Tuning a minibinder against the beta subunit of ribonucleotide reductase

The target is ribonucleoside-diphosphate reductase 1 subunit beta: MPEHEKHIFISNLKYQTLLDSIQGRSPNVALLPLISIPELETWVETWAFSETIHSRSYTHIIRNIVNDPAVVFDDIVTNEQIQKRAEGISAYYDELIEMTSYWHLLGVGRHTVNGKTITVNLRELKKKLYLCLMSVNALEAIRFYVSFACSFAFAERELMEGNAKIIRLIARDEALHLTGTQHMLNLLRSGVDDPEMADIAEECKQECYDLFVQAAQQEKEWADYLFRDGSMIGLNKDILCQYVEYITNIRMQAVGLDLPFQTRSNPIPWINTWLVSDNVQVAPQEVEVSSYLVGQIDSEVDTDDLSNFQL

The starting design is a 73-residue minibinder: SKRRLIIFSLKLIHFIEEGLLTKEQAIARGTKRLRKSLPPRKAEYFVRQFKGARSDAQLVQRVERLIAWLRTQ

A model of the two together, with the target as the first chain:
Amino acid sequence: MPEHEKHIFISNLKYQTLLDSIQGRSPNVALLPLISIPELETWVETWAFSETIHSRSYTHIIRNIVNDPAVVFDDIVTNEQIQKRAEGISAYYDELIEMTSYWHLLGVGRHTVNGKTITVNLRELKKKLYLCLMSVNALEAIRFYVSFACSFAFAERELMEGNAKIIRLIARDEALHLTGTQHMLNLLRSGVDDPEMADIAEECKQECYDLFVQAAQQEKEWADYLFRDGSMIGLNKDILCQYVEYITNIRMQAVGLDLPFQTRSNPIPWINTWLVSDNVQVAPQEVEVSSYLVGQIDSEVDTDDLSNFQL
Amino acid sequence: SKRRLIIFSLKLIHFIEEGLLTKEQAIARGTKRLRKSLPPRKAEYFVRQFKGARSDAQLVQRVERLIAWLRTQ
């Protein structure tokens, strides 16, 4: 594998791992305190568990690809491209968690905390919830899918096939989470459970639009970083940027936003074979357990055996 | 920034829980980052908390306390 393609593969893996770390704890911390419906609580807990299983999957890939995982940590936490993307997502989580904490501790009203006036307002809390869910939707619907395109481009060339099997199952889970998050956002925007949410959704419409457009722009800048030393066979900066625009339009339409880009066909139609698996052999949770067991059994084999990984 | 320290800390937990960093490697990285990112008194408080952890699970709990504190600041 050429060095510039190793750069693409490893950088993509670092990005996937960071996004997954944000998603592993943050939904439970941010969302569970606000949910009073047992069915929704179960869904959020199941979602967070799946993200933890994805974390173990990325860990398995790291252990089989890189000699020293500590270098991967150091690269992630110092990489300005990765860090600036993570800050945007983290901000929405942090703001929701902070307001929820003030609400639970102090109640609705105006308070003084460390000499600063804090106003706890349930309408503002609902707004922060809606914006947080939109931010998470953009992460799952755009950022992960752009990353999956990079992963599957290697598999189109029959490279890293063990990685592709793992990523395919992660992508199946992300599609379920994405659909659930879209449904939740659409219910909130409809106002059927709470008419105030319909007003908040309309009020937030421009900020949500800008949030998705900014995510798309950051993914285009990420493509510049990935392909800085050259393109890979079957994927380049221009094609990946066209996919970013294609998927962004679809995802924004799904949550009731205006479309920012000229509608185009999918520039990488081959990705649909990887994203839509007709042969689901095990549940995602069962695959992660099987992956772990096989990884322990196969720990004595070299990296080439990833292509023969069976679930 | 506090946001970047939260992101660092979430990643540290991930790598500890998955065995990608040893407890000692995680403490070393946490110590360096805390001393860069926080005032000395606060940094040394959390550094002592990290160094006092006797297990990966205890270290994770102490990193979680840092995250919770950062989110209220």

The binder's first helix lies across a helical face of the target. At the center is the target's Phe73, flanked by Val72, Ile76 and Val77. To one side runs an acidic stretch that includes Glu80, Glu87, Asp94 and Glu95, and to the other lie the polar Ser21, Arg25, Ser55 and Thr59. All structures and outcomes here are computed predictions, plausible but untested by experiment. Each mutant is made from, and compared with, the best design so far, which we call the working design.

We begin with G19I/R29F. The binder's Gly19, in the loop after helix 1, only grazes the target's Arg63, while Arg29 on helix 2 rests against the target's Phe73 and forms a salt bridge with Asp74. The pair is predicted to diminish binding and is dropped. Ile19 makes a backbone hydrogen bond to Arg63, and Phe29 lies against Ala70, Phe73 and Asp74. The ring may be a poor trade for the salt bridge, or the loop may need glycine's flexibility.

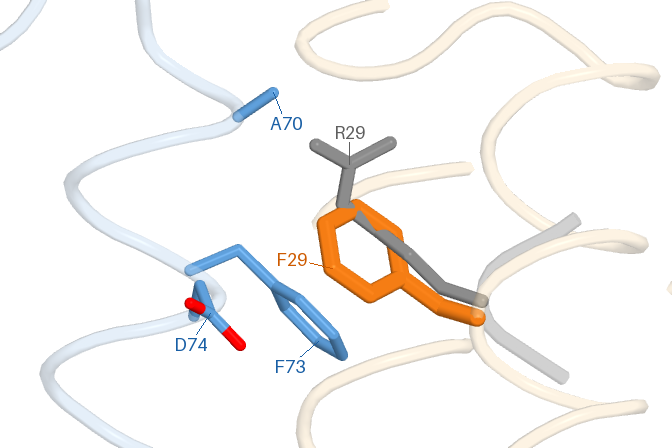
R29F beside the target's Ala70, Phe73 and Asp74, with the old side chain in gray, the new one in orange and target residues in blue. Here and below, any dashes link polar atoms that lie close in one sampled model; only those that persist from model to model count as bonds in the text.

F8Y adds a hydroxyl to the binder's Phe8, a helix 1 residue that sits against the target's Phe73 and Val77. Predicted binding is essentially unchanged, so Phe8 stays. Tyrosine meets the same partners, suggesting that the ring does the work and the hydroxyl adds little.

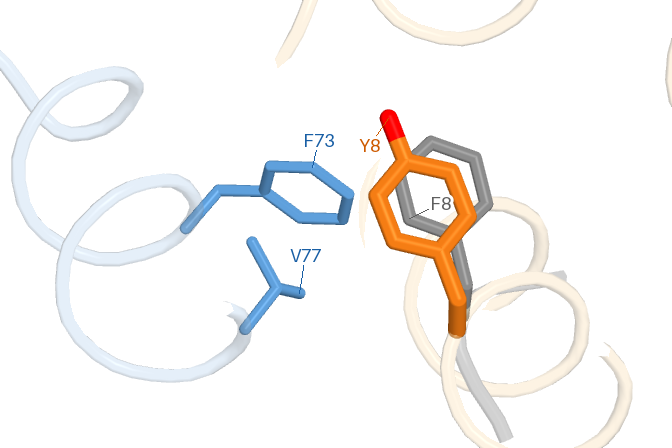
F8Y with the target's Phe73 and Val77.

R3E/I7L alters the start of helix 1. The binder's Arg3 touches the target's Ala91 and pairs with Glu95, and Ile7 lies against Ala86, Glu87 and Ser90. This mutant is predicted to diminish binding sharply and is discarded. The model cannot place it on the target with confidence, so there are no new contacts to read. Glu3 would bring negative charge to an acidic surface, and leucine branches differently from isoleucine, but their effects cannot be separated.

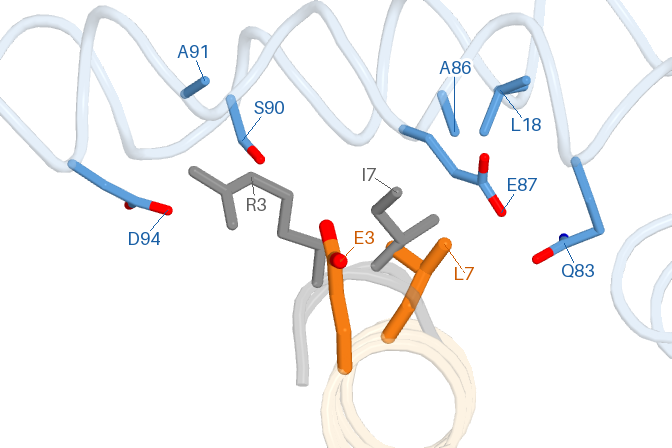
R3E/I7L near the target's Ala86, Glu87, Ser90, Ala91 and Asp94.

F8R/E18K places a positive charge at both positions. The binder's Phe8 covers the target's Phe73 and Val77, while Glu18, at the end of helix 1, touches Arg56 and Thr59 and hydrogen bonds through its backbone to Arg63. Binding is predicted to diminish greatly, and neither replacement is kept. No reliable binding position emerges. Arg8 would put a charge on a hydrophobic patch and Lys18 would face the target's arginines, so either could be responsible.

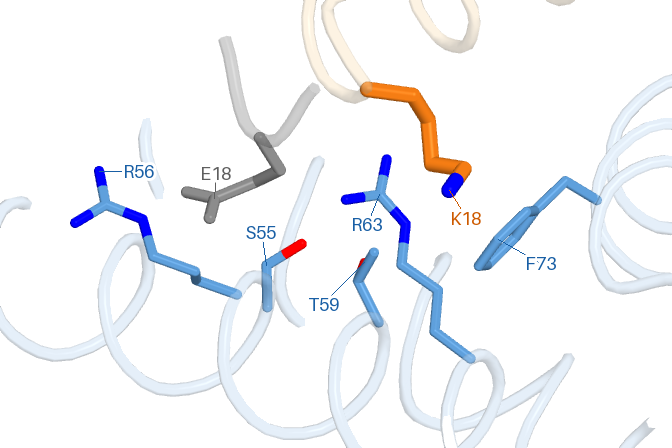
E18K with the target's Ser55, Arg56, Thr59, Arg63 and Phe73.

F15L swaps an aromatic side chain for an aliphatic one on helix 1, where the binder's Phe15 leans on the target's Phe73. The replacement is predicted to diminish binding severely, and Phe15 remains. The model is unsure how this mutant would dock. Since leucine is also hydrophobic, the spot probably calls for the size and flat shape of a ring.

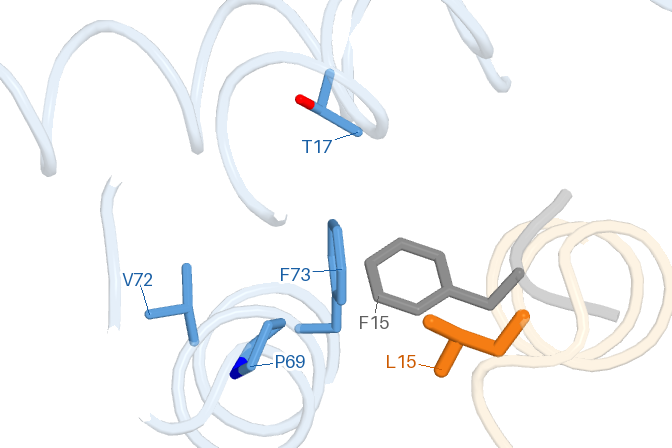
F15L among the target's Thr17, Pro69, Val72 and Phe73.

L21E changes the binder's Leu21, a loop residue nestled against the target's Ala70 and Phe73. A steep drop in binding is predicted, and the mutant is set aside. Again, no trustworthy arrangement of the complex appears. Glutamate would likely have to shed water to sit on this nonpolar surface, with no positive partner to compensate.

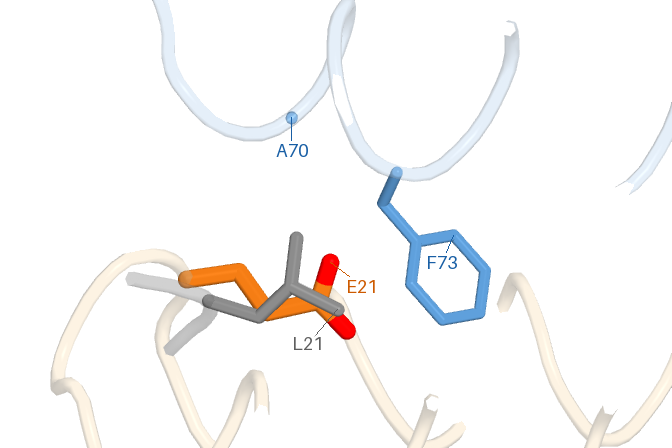
L21E laid onto the earlier design's pose, beside the target's Ala70 and Phe73.

E18D/W69Y pairs a shorter acid with a smaller aromatic. The binder's Glu18 contacts the target's Arg56, Thr59 and Arg63, whereas Trp69 on helix 4 has no lasting contact with the target. The combination is predicted to boost binding and becomes the working design. Asp18 keeps the old contacts and adds hydrogen bonds to Ser55 and Thr59, perhaps because the shorter side chain holds its carboxylate nearer their hydroxyls. Tyr69 also stays off the target, though an effect through the binder's fold cannot be excluded.

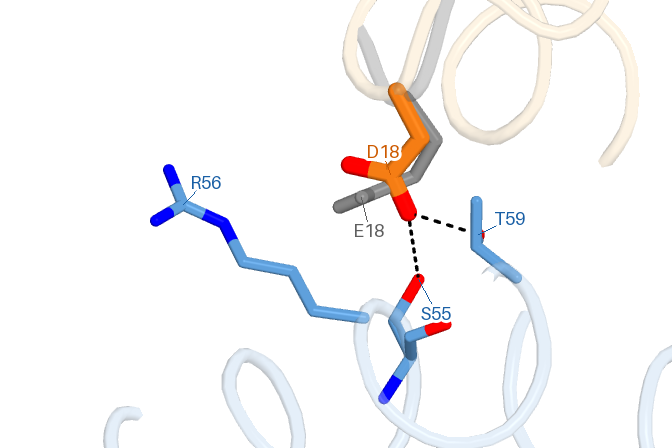
E18D with the target's Ser55, Arg56 and Thr59.

K11A trims a side chain in the middle of helix 1. The binder's Lys11 reaches the target's Thr17, Leu18, Phe73 and Ile76, and hydrogen bonds to Ser21 and the backbone of Thr17. Alanine is predicted to boost binding substantially, and this mutant takes over as the working design. Ala11 touches only Phe73, but its neighbors gain contacts: Leu10 with the target's Ile22, His14 with Ser21, and Phe15 with Thr17. The lysine probably buried a charge at some cost and kept the helix from settling in. A well-connected residue can still be a liability.

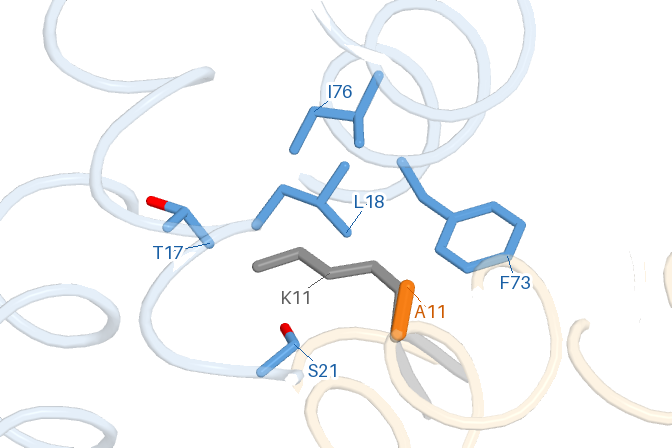
K11A among the target's Thr17, Leu18, Ser21, Phe73 and Ile76.

Q25M/R29H moves to helix 2, where the binder's Gln25 brushes the target's Ala70 and Arg29 contacts Phe73 and Asp74. Together they are predicted to diminish binding markedly, so neither is adopted. Met25 remains marginal, and His29 stays on Phe73 but offers Asp74 a hydrogen bond in place of the salt bridge. The binder's Phe15 also loses the target's Val72, and Leu20 loses Arg63. The missing charge pair may have loosened this region, although methionine could share the blame.

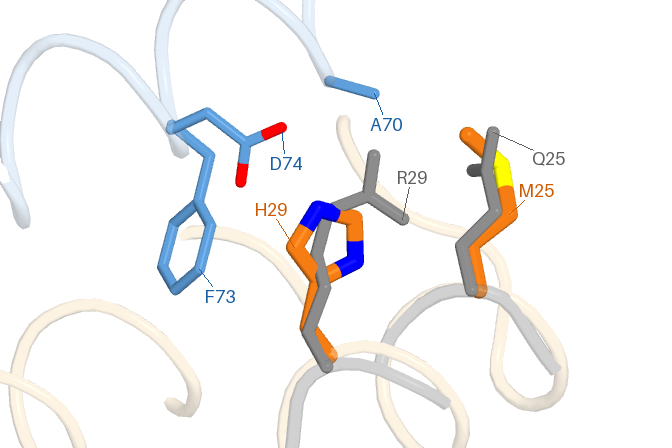
Q25M/R29H with the target's Ala70, Phe73 and Asp74.

F8Y returns, now alongside Ala11, Asp18 and Tyr69, with the binder's Phe8 still against the target's Phe73 and Val77. It makes no real difference to predicted binding and is not carried forward. Tyr8 preserves those contacts, so either ring appears to serve in both backgrounds.

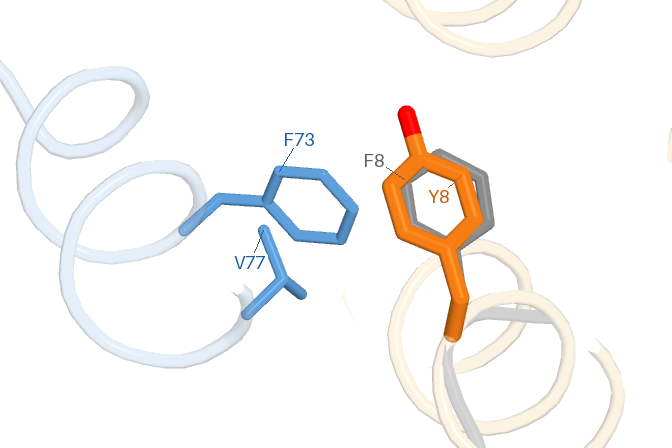
F8Y in the updated design, next to the target's Phe73 and Val77.

R3Q removes the charge from the binder's Arg3, which now touches the target's Ala91 and forms salt bridges with Asp94 and Glu95. The model predicts much the same binding, and arginine stays. Gln3 gives up the salt bridges and lies against Glu87, Ser90 and Ala91. These charge pairs seem dispensable, perhaps because water competes for them at the edge of the interface. The earlier loss with R3E/I7L therefore probably involves more than the missing arginine.

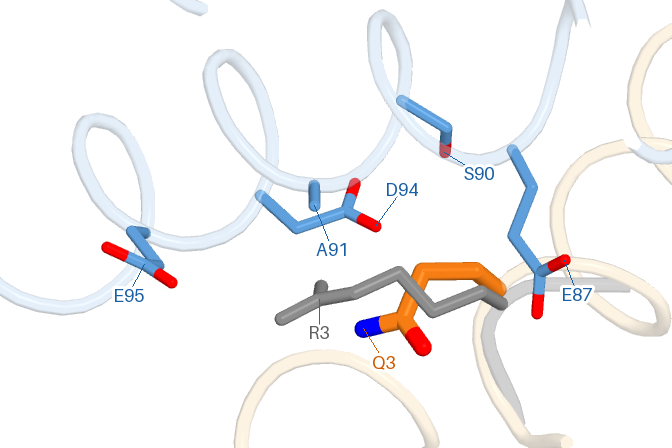
R3Q with the target's Glu87, Ser90, Ala91, Asp94 and Glu95.

R29A cuts back the binder's Arg29, the partner of the target's Phe73 and Asp74. On its own, this is predicted to diminish binding, and the working design stands. Ala29 scarcely reaches Phe73, and Phe15 again loses the target's Val72. Farther away, Arg3 trades its Glu95 salt bridge for contact with Glu87 and Ser90. Arginine probably suits position 29 because its long stem covers the target's ring while its charged tip meets the acid.

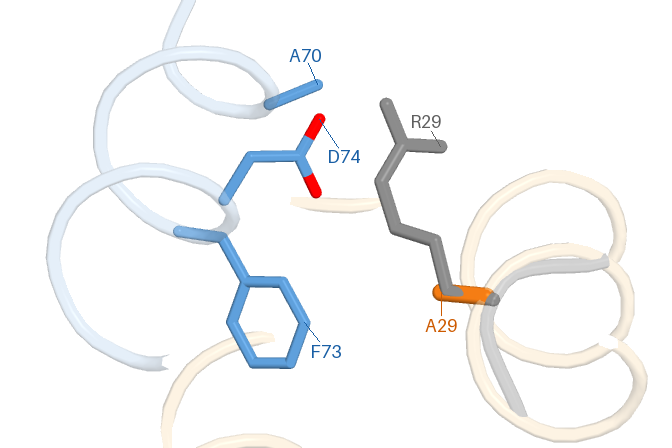
R29A beside the target's Ala70, Phe73 and Asp74.

F15Y/E64H involves helices 1 and 4. The binder's Phe15 now fits among the target's Thr17, Val72, Phe73 and Ile76, and Glu64 forms a salt bridge with Arg25. Predicted binding diminishes, and the mutant is left behind. Tyr15 keeps Thr17 and Phe73 but loses Val72 and Ile76, while His64 has no stable partner on the target. New contacts from the binder's Ile6 and His14 evidently do not compensate. The hydroxyl may fit poorly in this pocket, the lost salt bridge may matter, or both.

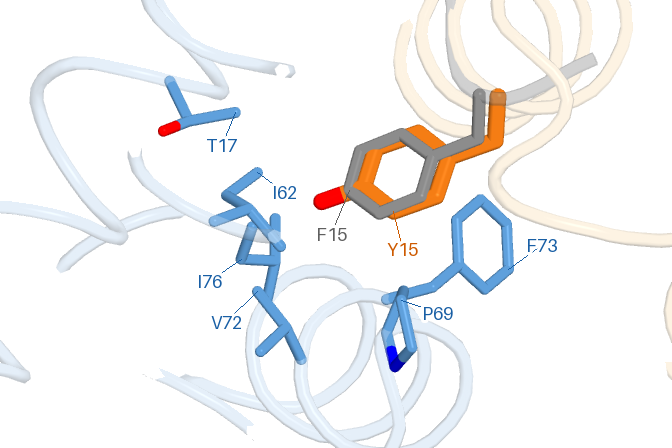
F15Y among the target's Thr17, Ile62, Pro69, Val72, Phe73 and Ile76.

V47I slightly enlarges the binder's Val47, which sits on helix 3 without steady contact with the target. Binding is predicted to stay about level, and valine is retained. Ile47 also remains outside the interface, which likely explains the lack of effect.

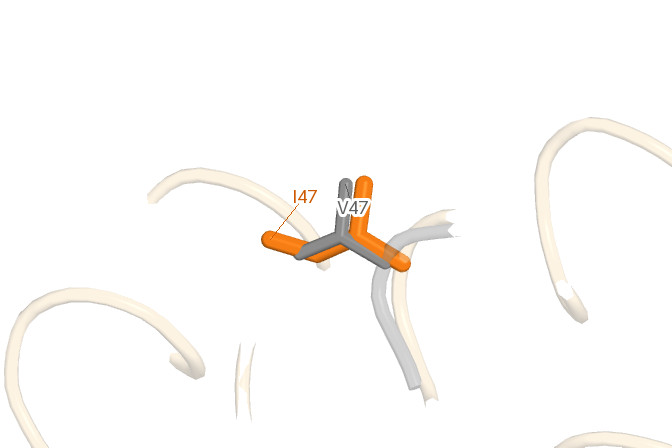
V47I, with no target residue close enough to be drawn.

L20I reshapes the binder's Leu20, a loop residue against the target's Thr59, Ile62, Arg63 and Pro69. The prediction shows little change in binding, so leucine stays. Ile20 keeps these partners except Ile62. The binder's His14 gains contact with Thr59, while His14 and Asp18 each lose a hydrogen bond to Ser55. The site seems to accept either hydrophobic shape, and those hydrogen bonds may not be essential.

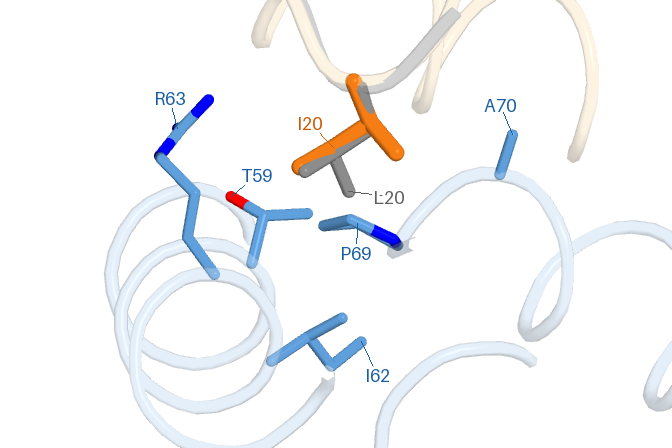
L20I with the target's Thr59, Ile62, Arg63, Pro69 and Ala70.

Q73S shortens the binder's C-terminal Gln73, which only skims the target's Glu98 and Lys116. Predicted binding holds roughly steady, and the replacement is not kept. Ser73 just grazes Lys116, so this tail probably contributes little. The binder's Arg3 again exchanges Glu95 for Glu87 and Ser90, a distant shift that the local contacts do not explain.

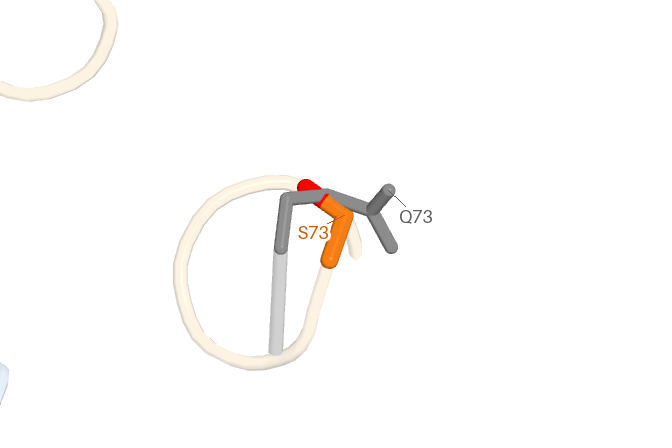
Q73S, with no target residue near enough to be drawn.

The best design overall carries K11A/E18D/W69Y and is predicted to bind far better than the starting design, with a confidently modeled interface: SKRRLIIFSLALIHFIEDGLLTKEQAIARGTKRLRKSLPPRKAEYFVRQFKGARSDAQLVQRVERLIAYLRTQ

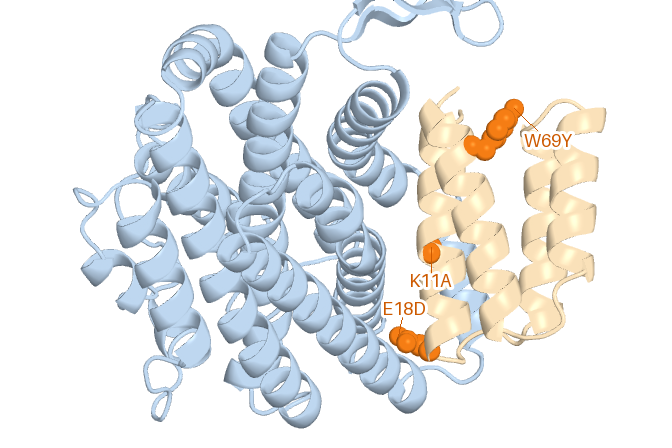
The final complex, with the target in pale blue, the binder in pale orange and the side chains that differ from the start as orange spheres.

The predictions favor a close, nonpolar fit around the target's Phe73. On the binder, that means phenylalanine at 15, phenylalanine or tyrosine at 8, leucine at 21, and a small alanine at 11 that appears to let helix 1 settle. Leucine or isoleucine serves at 20. Around this core, they favor arginine at 29, spanning the target's Phe73 and Asp74, and aspartate at 18 beside Ser55 and Thr59, though that replacement is only seen together with Tyr69. The binder's Ile7 and Glu64 are sensible to keep, but neither is tested alone. Position 3 accepts glutamine, and positions 47 and 73 tolerate the modest changes tried.

The model argues against putting charge into the hydrophobic center, shrinking Phe15 to leucine, or giving up Arg29. It also suggests caution with an acid at 3, facing the target's acidic stretch, or a base at 18, facing its arginines.